Engineer: The target is a DUF4157 domain-containing protein from Bacteroidota.

Target sequence: MEGIDFSILEHSFPARMAAYNLKARKVAIVFGNTIHLYGATTKEFLENTAWVKHELCHIRQYKQYGFWGFIARYLFESLRSGYYNNRFEVEARAAEHL

Starting nanobody, numbered sequentially: EVQLQASGGGLVQPGGSLRLSCAASGIIFRYHEVSWYRQAPGKQREVVATINTGGITTYQDSVEGRFTISRDMAKNTVYLQMNSLKPEDTAVYFCNATLFSFISVEYWGQGTQVTVSS

The predicted pose of the binder on its target:
Amino acid sequence: MEGIDFSILEHSFPARMAAYNLKARKVAIVFGNTIHLYGATTKEFLENTAWVKHELCHIRQYKQYGFWGFIARYLFESLRSGYYNNRFEVEARAAEHL
Amino acid sequence: EVQLQASGGGLVQPGGSLRLSCAASGIIFRYHEVSWYRQAPGKQREVVATINTGGITTYQDSVEGRFTISRDMAKNTVYLQMNSLKPEDTAVYFCNATLFSFISVEYWGQGTQVTVSS
């Protein structure tokens, strides 16, 4: 996999709010080139190769379509094909095994 | 709402076998990484076996060769077949499902007690 510049933000407020609303102890959210964590540490994330590859795929998608371009396409795909069959998620799950 | 229902625990003699089940509602296990964890009295919770979305399994060294994780996608259920049980396998066993996604999230089931009498 090519070297992709990305950042990790622990104790992220958006991730904390998502964890609260989902009643989850661990949440990660990808915004642009930044992976927002709550309840998980940078070490924990980086040690899970499949998780890293999945989220880096989303970062590539942000680069390909632009920040708002990707978000708009992601939401449209979720409405059209459902969350699990969203083509961006299918691609990211495939990336877990590369 | 998401629920993970773990069952199949019990009392068994050393060398015996048990099969744990974790049935899910509110999520589809095919899209989740699913793990079995255990917690013995006075010890920290530890991962025992994992099956990823691609069906690849991994095991803690102490259980490899004795435990098998598997899934039945039609029943939305993950199993842990535990053979050649030892007293040190005595613990509460929990199932865990993690979705890797644009918004990644983790879910836990209630525990089921496994006791292996010496």

Analyst: All structures and binding outcomes here are computer predictions, not measurements.

Engineer: Binder Y31 packs against target Y84 and R93 and hydrogen-bonds to N85, while binder T53 bonds to target E96. Classify Y31Q+T53S as affinity-enhancing, affinity-reducing or neutral.

Analyst: Predicted to be affinity-reducing, with no reliable pose. Losing the aromatic ring may matter, but the swaps can't be separated. The starting design remains the reference.

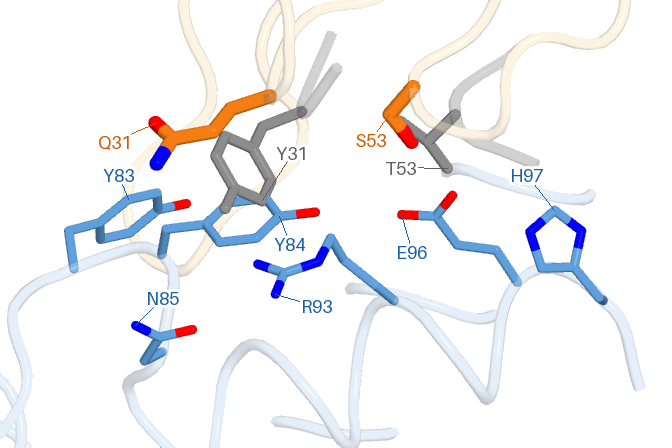
Y31Q+T53S near target Y84, R93 and E96, with old side chains gray, new ones orange and target residues blue. Throughout, dashed lines are the polar contacts of just the one model drawn; the text counts only contacts that most of the models share.

Engineer: Binder S101 bonds to target H54, Y83 and E89, and binder F102 sits among target Y62, F70 and Y74. Before I order T53I+S101T+F102M, does it hurt binding?

Analyst: Yes, predicted binding suffers, and the placement is uncertain. Isoleucine cannot replace T53's hydrogen bond, though either CDR3 swap could be responsible.

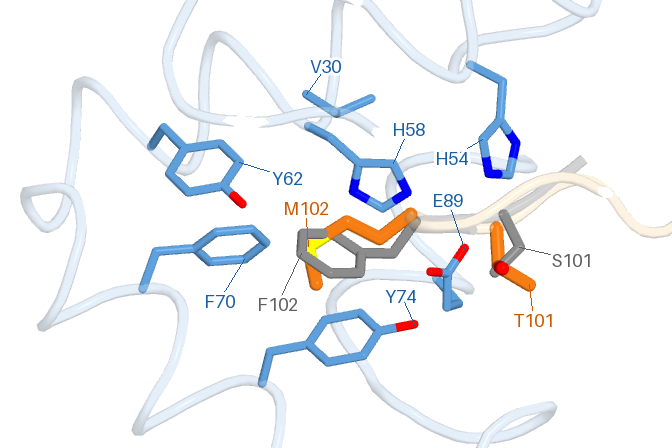
F102M+S101T near target H54, Y62, F70 and Y74.

Engineer: Binder V105 only grazes target L22, A24 and K26. Comment on whether S101G+F102L+V105L favours binding.

Analyst: It favours predicted binding and becomes the reference. Binder G101 keeps only the backbone bond to target H54. L102 retains backbone bonds to target V30, H58 and E89 and nestles against H58 as well as the three aromatics, while L105 reaches target L22. Better hydrophobic fit may outweigh serine's lost bonds.

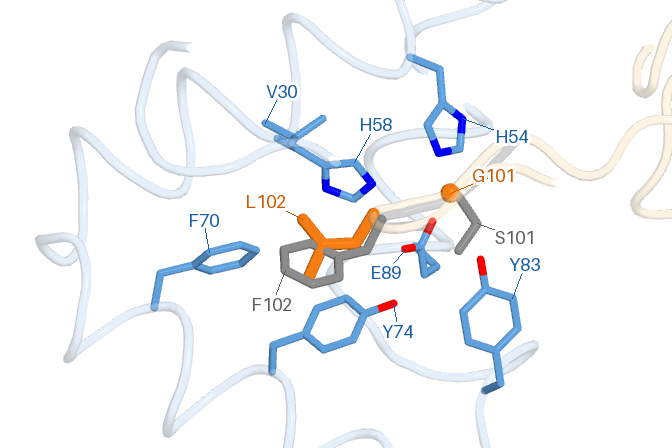
F102L+S101G near target V30, H54, H58 and Y74.

Engineer: Binder G54 brushes target H97, and binder F100 lies against target A50, W51 and H54. Would G54E+F100P strengthen the grip?

Analyst: No, the modelled grip weakens. E54 finds no real partner, P100 keeps only target H54, and CDR1 loses contacts with target Y84 and R93. New hydrogen bonds elsewhere apparently don't compensate.

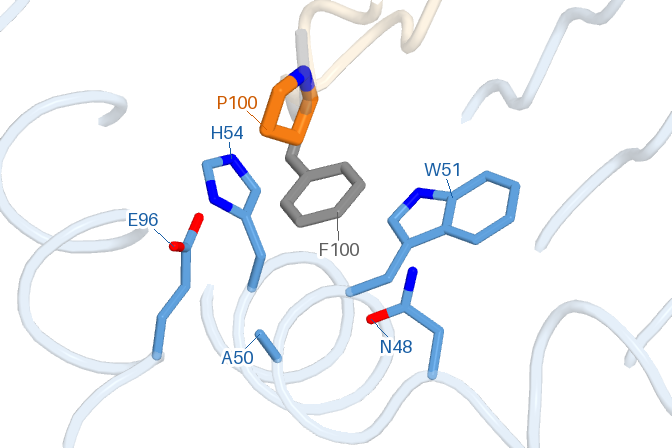
F100P near target A50, W51 and H54.

Engineer: Binder E33 skims target N48, T53 bonds to target E96, and L102 occupies the aromatic pocket. What's the verdict on E33Y+T53I+L102R?

Analyst: Unfavourable, with far weaker predicted binding and no dependable pose. Burying arginine's charge among aromatic rings is a plausible cause, though it isn't isolated.

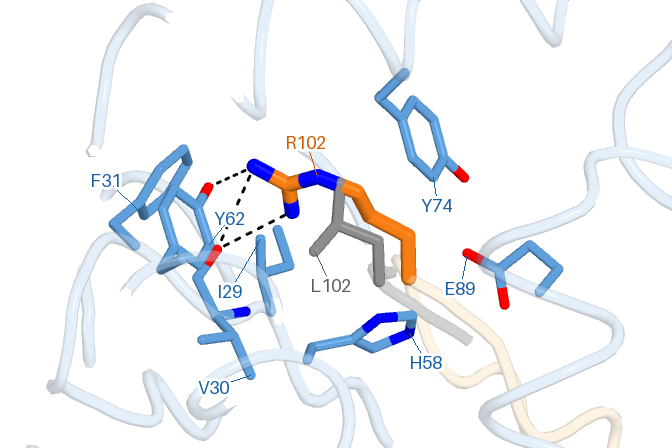
L102R near target V30, H58, Y62 and Y74.

Engineer: Next to that pocket, binder I103 touches target I29, and L105 touches target L22. How would you classify L102I+I103F+L105I?

Analyst: Strongly affinity-reducing, by prediction. The local contacts survive, F103 adds a backbone bond to target Y83, and binder I28 leaves target Y84. That hardly explains so large a drop, so side-chain shape may matter.

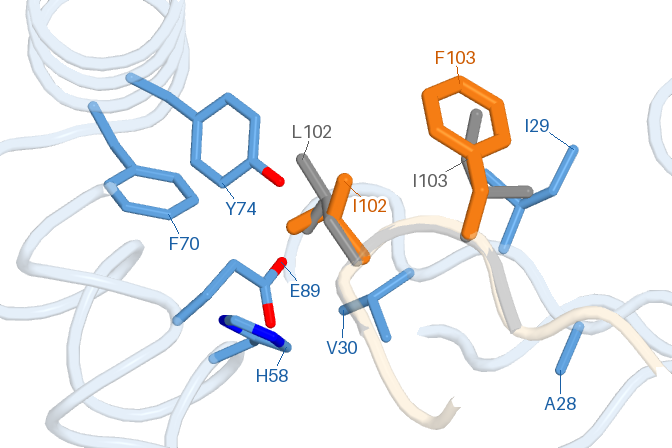
L102I+I103F near target I29, V30, H58 and F70.

Engineer: Binder E33 skims target N48, F100 covers target A50, W51 and H54, and E106 forms a salt bridge with target K26. Does E33R+F100P+E106L hurt binding?

Analyst: No, it's predicted to help, and this is the new reference. The pose shifts. R33 touches target A50 and pairs with E96, P100's backbone bonds to target Y83, and L106 bonds backbone to backbone with target K26 while contacting E44 and W51.

Binder Y37 and R45 engage target E47, and T53 bonds to target Y84, although CDR1 loses some contacts. Removing two glutamates may suit this acidic surface. F100P also appeared in a losing step, so its effect may depend on its partners.

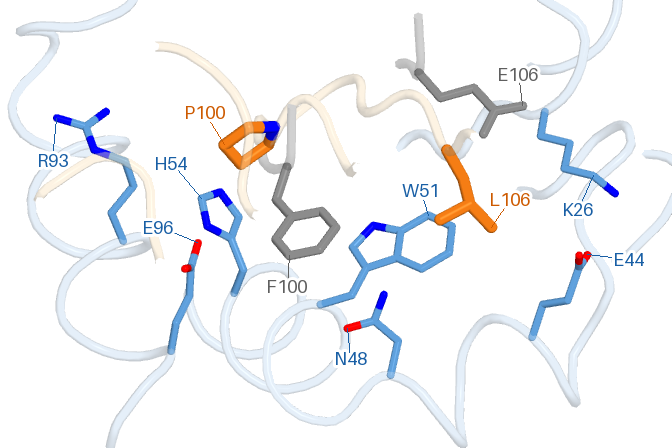
F100P+E106L near target K26, E44, W51 and H54.

Engineer: Binder Y31 rests on target Y84, T98 rests on target W51, and S35 has no lasting contact. Does Y31W+S35A+T98L favour or disfavour binding?

Analyst: Neither, in the prediction, so the reference stands. W31 and L98 keep the same partners and A35 finds none, suggesting the extra bulk adds little. Binder R33's salt bridge disappears without evident cost.

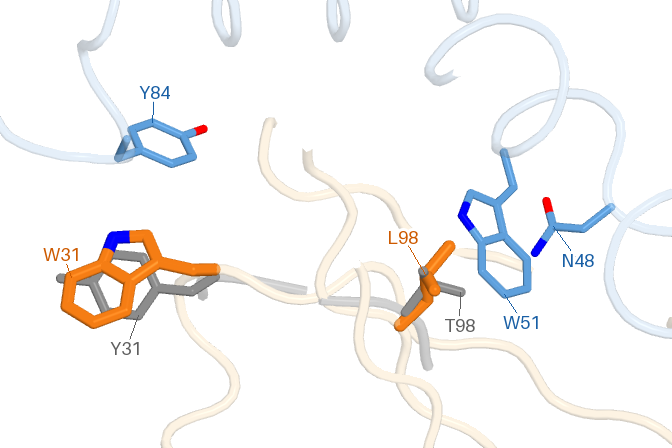
T98L+Y31W near target W51 and Y84.

Engineer: Binder T53 bonds to target Y84. S104 pairs with target A28's backbone and hydrogen-bonds to W51 and E55, while L105 touches target A24 and V27. Would T53L+S104P+L105D tighten the grip?

Analyst: No, the predicted grip is far weaker, with no trustworthy pose. Proline lacks both the backbone NH used in strand pairing and serine's hydroxyl, and aspartate brings charge to a hydrophobic patch. Either could contribute.

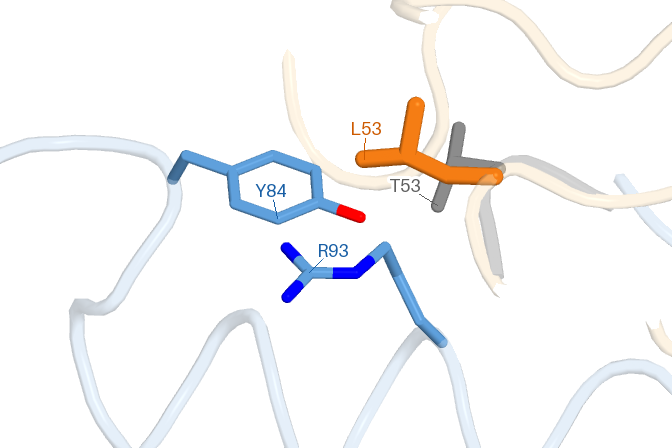
T53L overlaid on the reference pose, near target Y84 and R93.

Engineer: Binder I103 touches target I29 and bonds through its backbone to Y83, beside S104's hydrogen bonds. Your verdict on I103M+S104R?

Analyst: Very unfavourable for predicted binding. M103 keeps its contacts and adds target L22. R104 holds the backbone pairing but loses the bonds to target W51 and E55, and the framework releases target E47. Arginine is probably too large here.

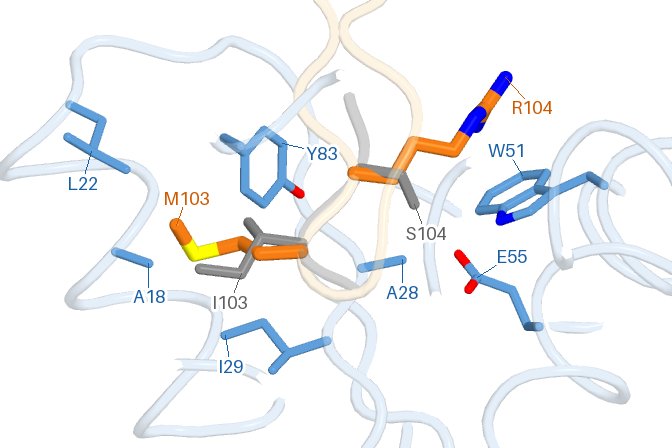
S104R+I103M near target I29, W51 and E55.

Engineer: Binder R33 contacts target A50 and E96, and L106 contacts target K26, E44 and W51. Classify R33G+L106N.

Analyst: Neutral in the model, and not carried forward. G33 has no stable contact, N106 keeps the backbone pairing with target K26, and binder T98 gains a bond to target N48. Neither old side chain seems essential.

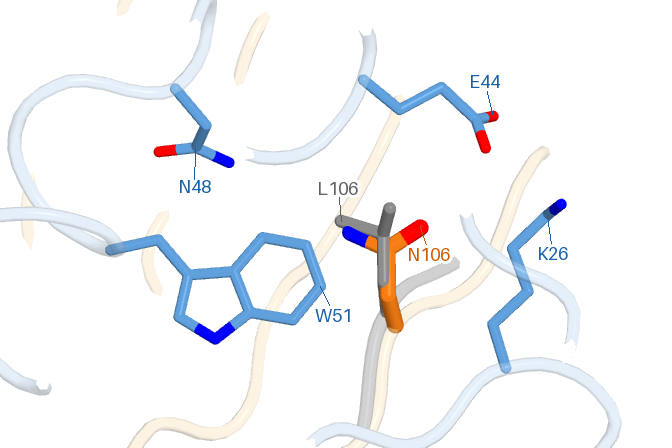
L106N near target K26, E44 and W51.

Engineer: Binder G101's backbone bonds to target H54, and I103 leans on target I29. Before G101P+I103L goes on the order sheet, does it hurt binding?

Analyst: Yes, predicted binding suffers badly, and no pose is convincing. I suspect proline, whose ring restricts the backbone where glycine allows a tight bend, but leucine isn't cleared.

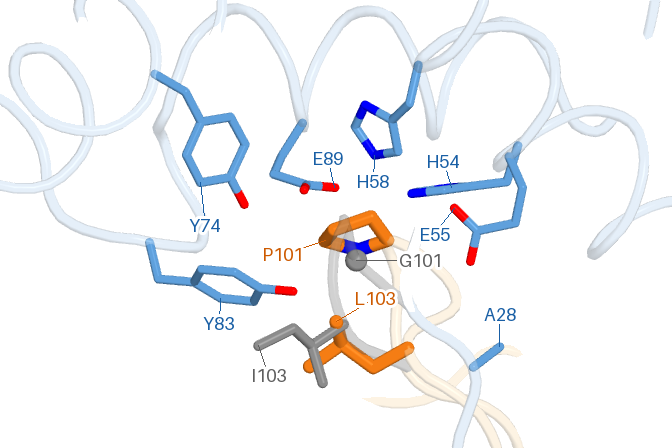
I103L+G101P overlaid on the reference pose, near target H54, H58 and Y83.

Engineer: Binder N96 grazes target N48, while the backbones of P100 and I103 bond to target Y83. Comment on N96E+P100R+I103V.

Analyst: It disfavours predicted binding. Binder E96 has no steady partner, V103 keeps its contacts, and R100 gains several, including a salt bridge with target E96. However, binder R33 leaves target A50 and the framework leaves target E47, so the local gain may disturb the wider fit.

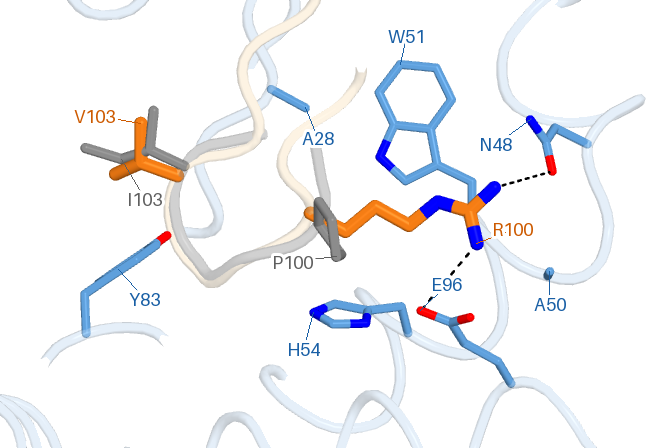
P100R+I103V near target A50, W51, H54 and E96.

Engineer: Binder Y31 touches target Y84, T58 brushes target H97, and S104 bonds to target W51 and E55. Would Y31V+T58R+S104Y strengthen the hold?

Analyst: No, the computed hold weakens greatly. V31 still reaches target Y84, and R58 has no steady partner. Y104 presses on target A28 and W51 without serine's side-chain bonds, and the contacts with target E47 vanish. As with arginine, bulk at 104 probably displaces the binder.

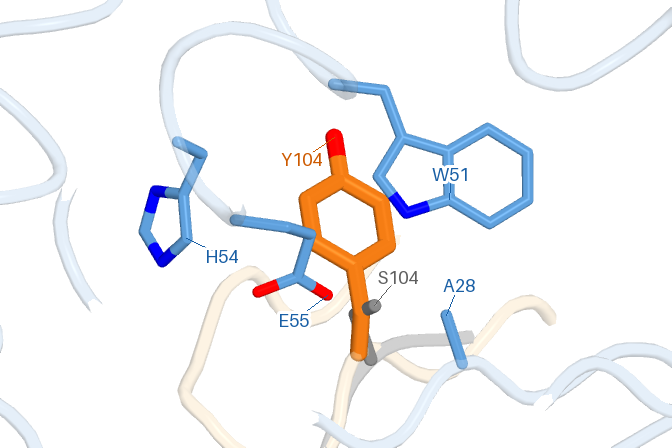
S104Y near target A28, W51 and E55.

Engineer: Binder Y31 and T53 both meet target Y84, and T50 has no regular contact. What's the verdict on Y31M+T50L+T53N?

Analyst: Unfavourable, with much weaker predicted binding. M31 and N53 still touch target Y84, and L50 grazes target A50. T53's hydrogen bond goes, but it also went in the neutral R33G+L106N step, so the contacts leave this unexplained.

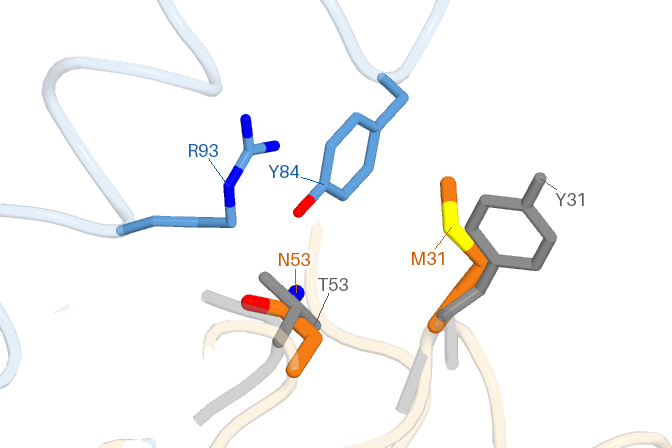
T53N+Y31M near target Y84 and R93.

Engineer: Binder T53 bonds to target Y84, G54 skims it, and I103 contacts target I29 and Y83. How do you classify T53V+G54E+I103W?

Analyst: Predicted to be neutral, leaving the reference unchanged. E54 forms a salt bridge with target R93, V53 touches target Y84 and R93, and W103 stays on target I29. Two hydrogen bonds and binder Y31's contact are lost, perhaps cancelling the gain.

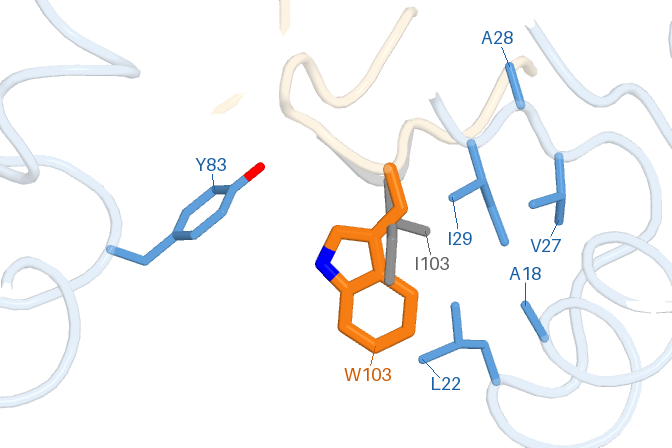
I103W near target L22, I29 and Y83.

Engineer: Binder N52 lightly touches target R93, E96 and H97, and G54 skims target Y84. Would N52S+G54E hurt binding?

Analyst: No, predicted binding improves, making this the reference. S52 only grazes target H97, while E54 pairs with target R93. That bridge was absent when G54E came before the pose shift, and now comes without the last step's losses. It likely helps, though serine may share the credit.

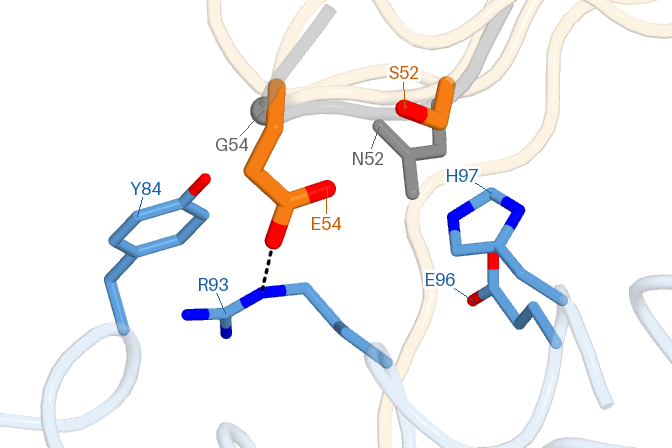
G54E+N52S near target Y84, R93 and H97.

Engineer: Binder G101 bonds to target H54, L105 touches target A24 and V27, and L106 lies along target K26, E44 and W51. Is binding favoured by G101Y+L105I+L106W?

Analyst: It is strongly disfavoured in the model. W106 spreads onto target V27, A28 and A40, and I105 trades target V27 for L22. Y101 meets target Y83, Y84 and E89 but loses the H54 bond, and binder L102 loses its bond to target H58. Crowding at 101 may outweigh the added packing.

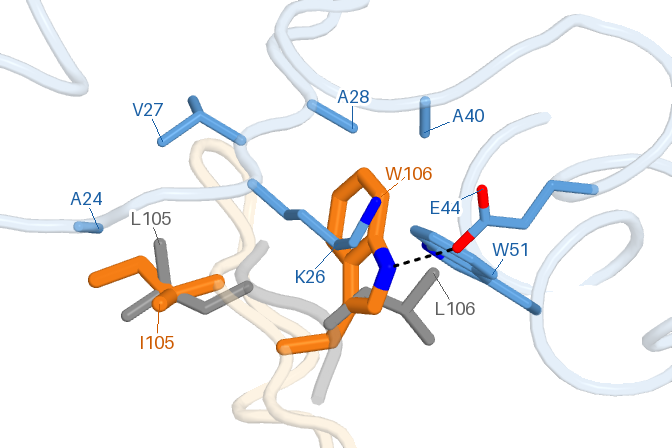
L106W+L105I near target A24, K26, E44 and W51.

Engineer: From those same reference contacts, would G101D+L105Q+L106R strengthen the grip?

Analyst: No, it's expected to be far weaker. R106 pairs with target E44, and Q105 touches target L22 and A24. D101 bonds to target H54 and Y74 but sits near the negative charge of E89, and binder L102 again loses its bond to target H58. Repulsion and crowding are plausible causes.

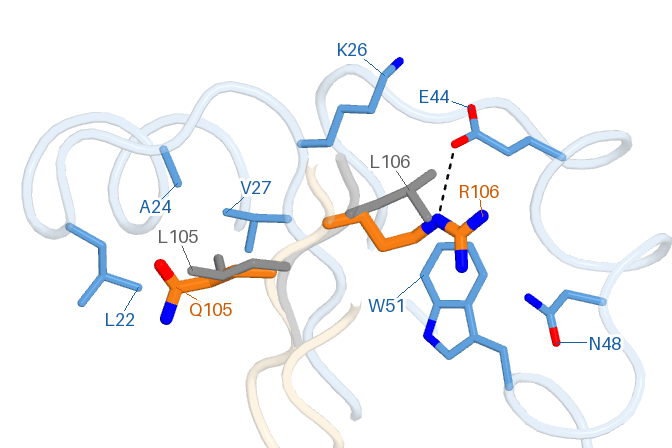
L106R+L105Q near target L22, K26, E44 and W51.

Engineer: Which design comes out best?

Analyst: The one combining S101G+F102L+V105L, E33R+F100P+E106L and N52S+G54E. Its predicted binding is far better than at the start, and its interface is confidently modelled.

Final sequence: EVQLQASGGGLVQPGGSLRLSCAASGIIFRYHRVSWYRQAPGKQREVVATISTEGITTYQDSVEGRFTISRDMAKNTVYLQMNSLKPEDTAVYFCNATLPGLISLLYWGQGTQVTVSS

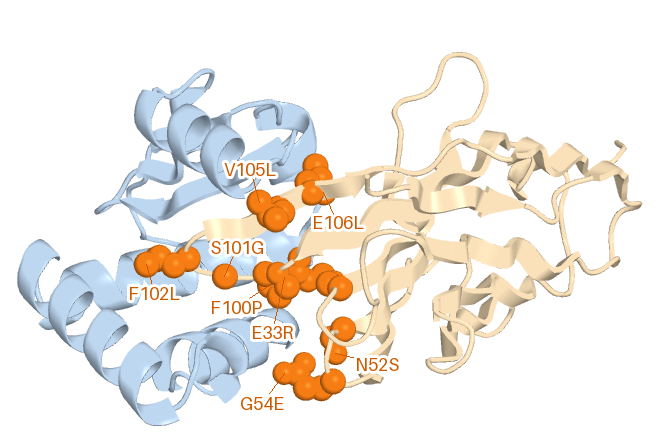
The final complex, with the target pale blue, the binder pale orange and changed side chains as orange spheres.

Engineer: So what does this target want from a binder?

Analyst: The predictions favour a CDR3 whose positions 102, 104 and 106 pair with the target's backbone at V30, A28 and K26. They favour glycine at binder 101, leucine at 102 against target H58, F70 and Y74, and serine at 104 bonding to target W51 and E55. Hydrophobic side chains suit binder 103 and 105, while 33 and 106 appear more tolerant.

Around that core, they favour binder Y31 and T53 on target Y84, an acidic 54 facing target R93, and framework Y37 and R45 against target E47. They argue against bulk or proline at 101 and 104, positive charge at 102 and acid near target E89. Since the swaps came in groups, these preferences remain inferences.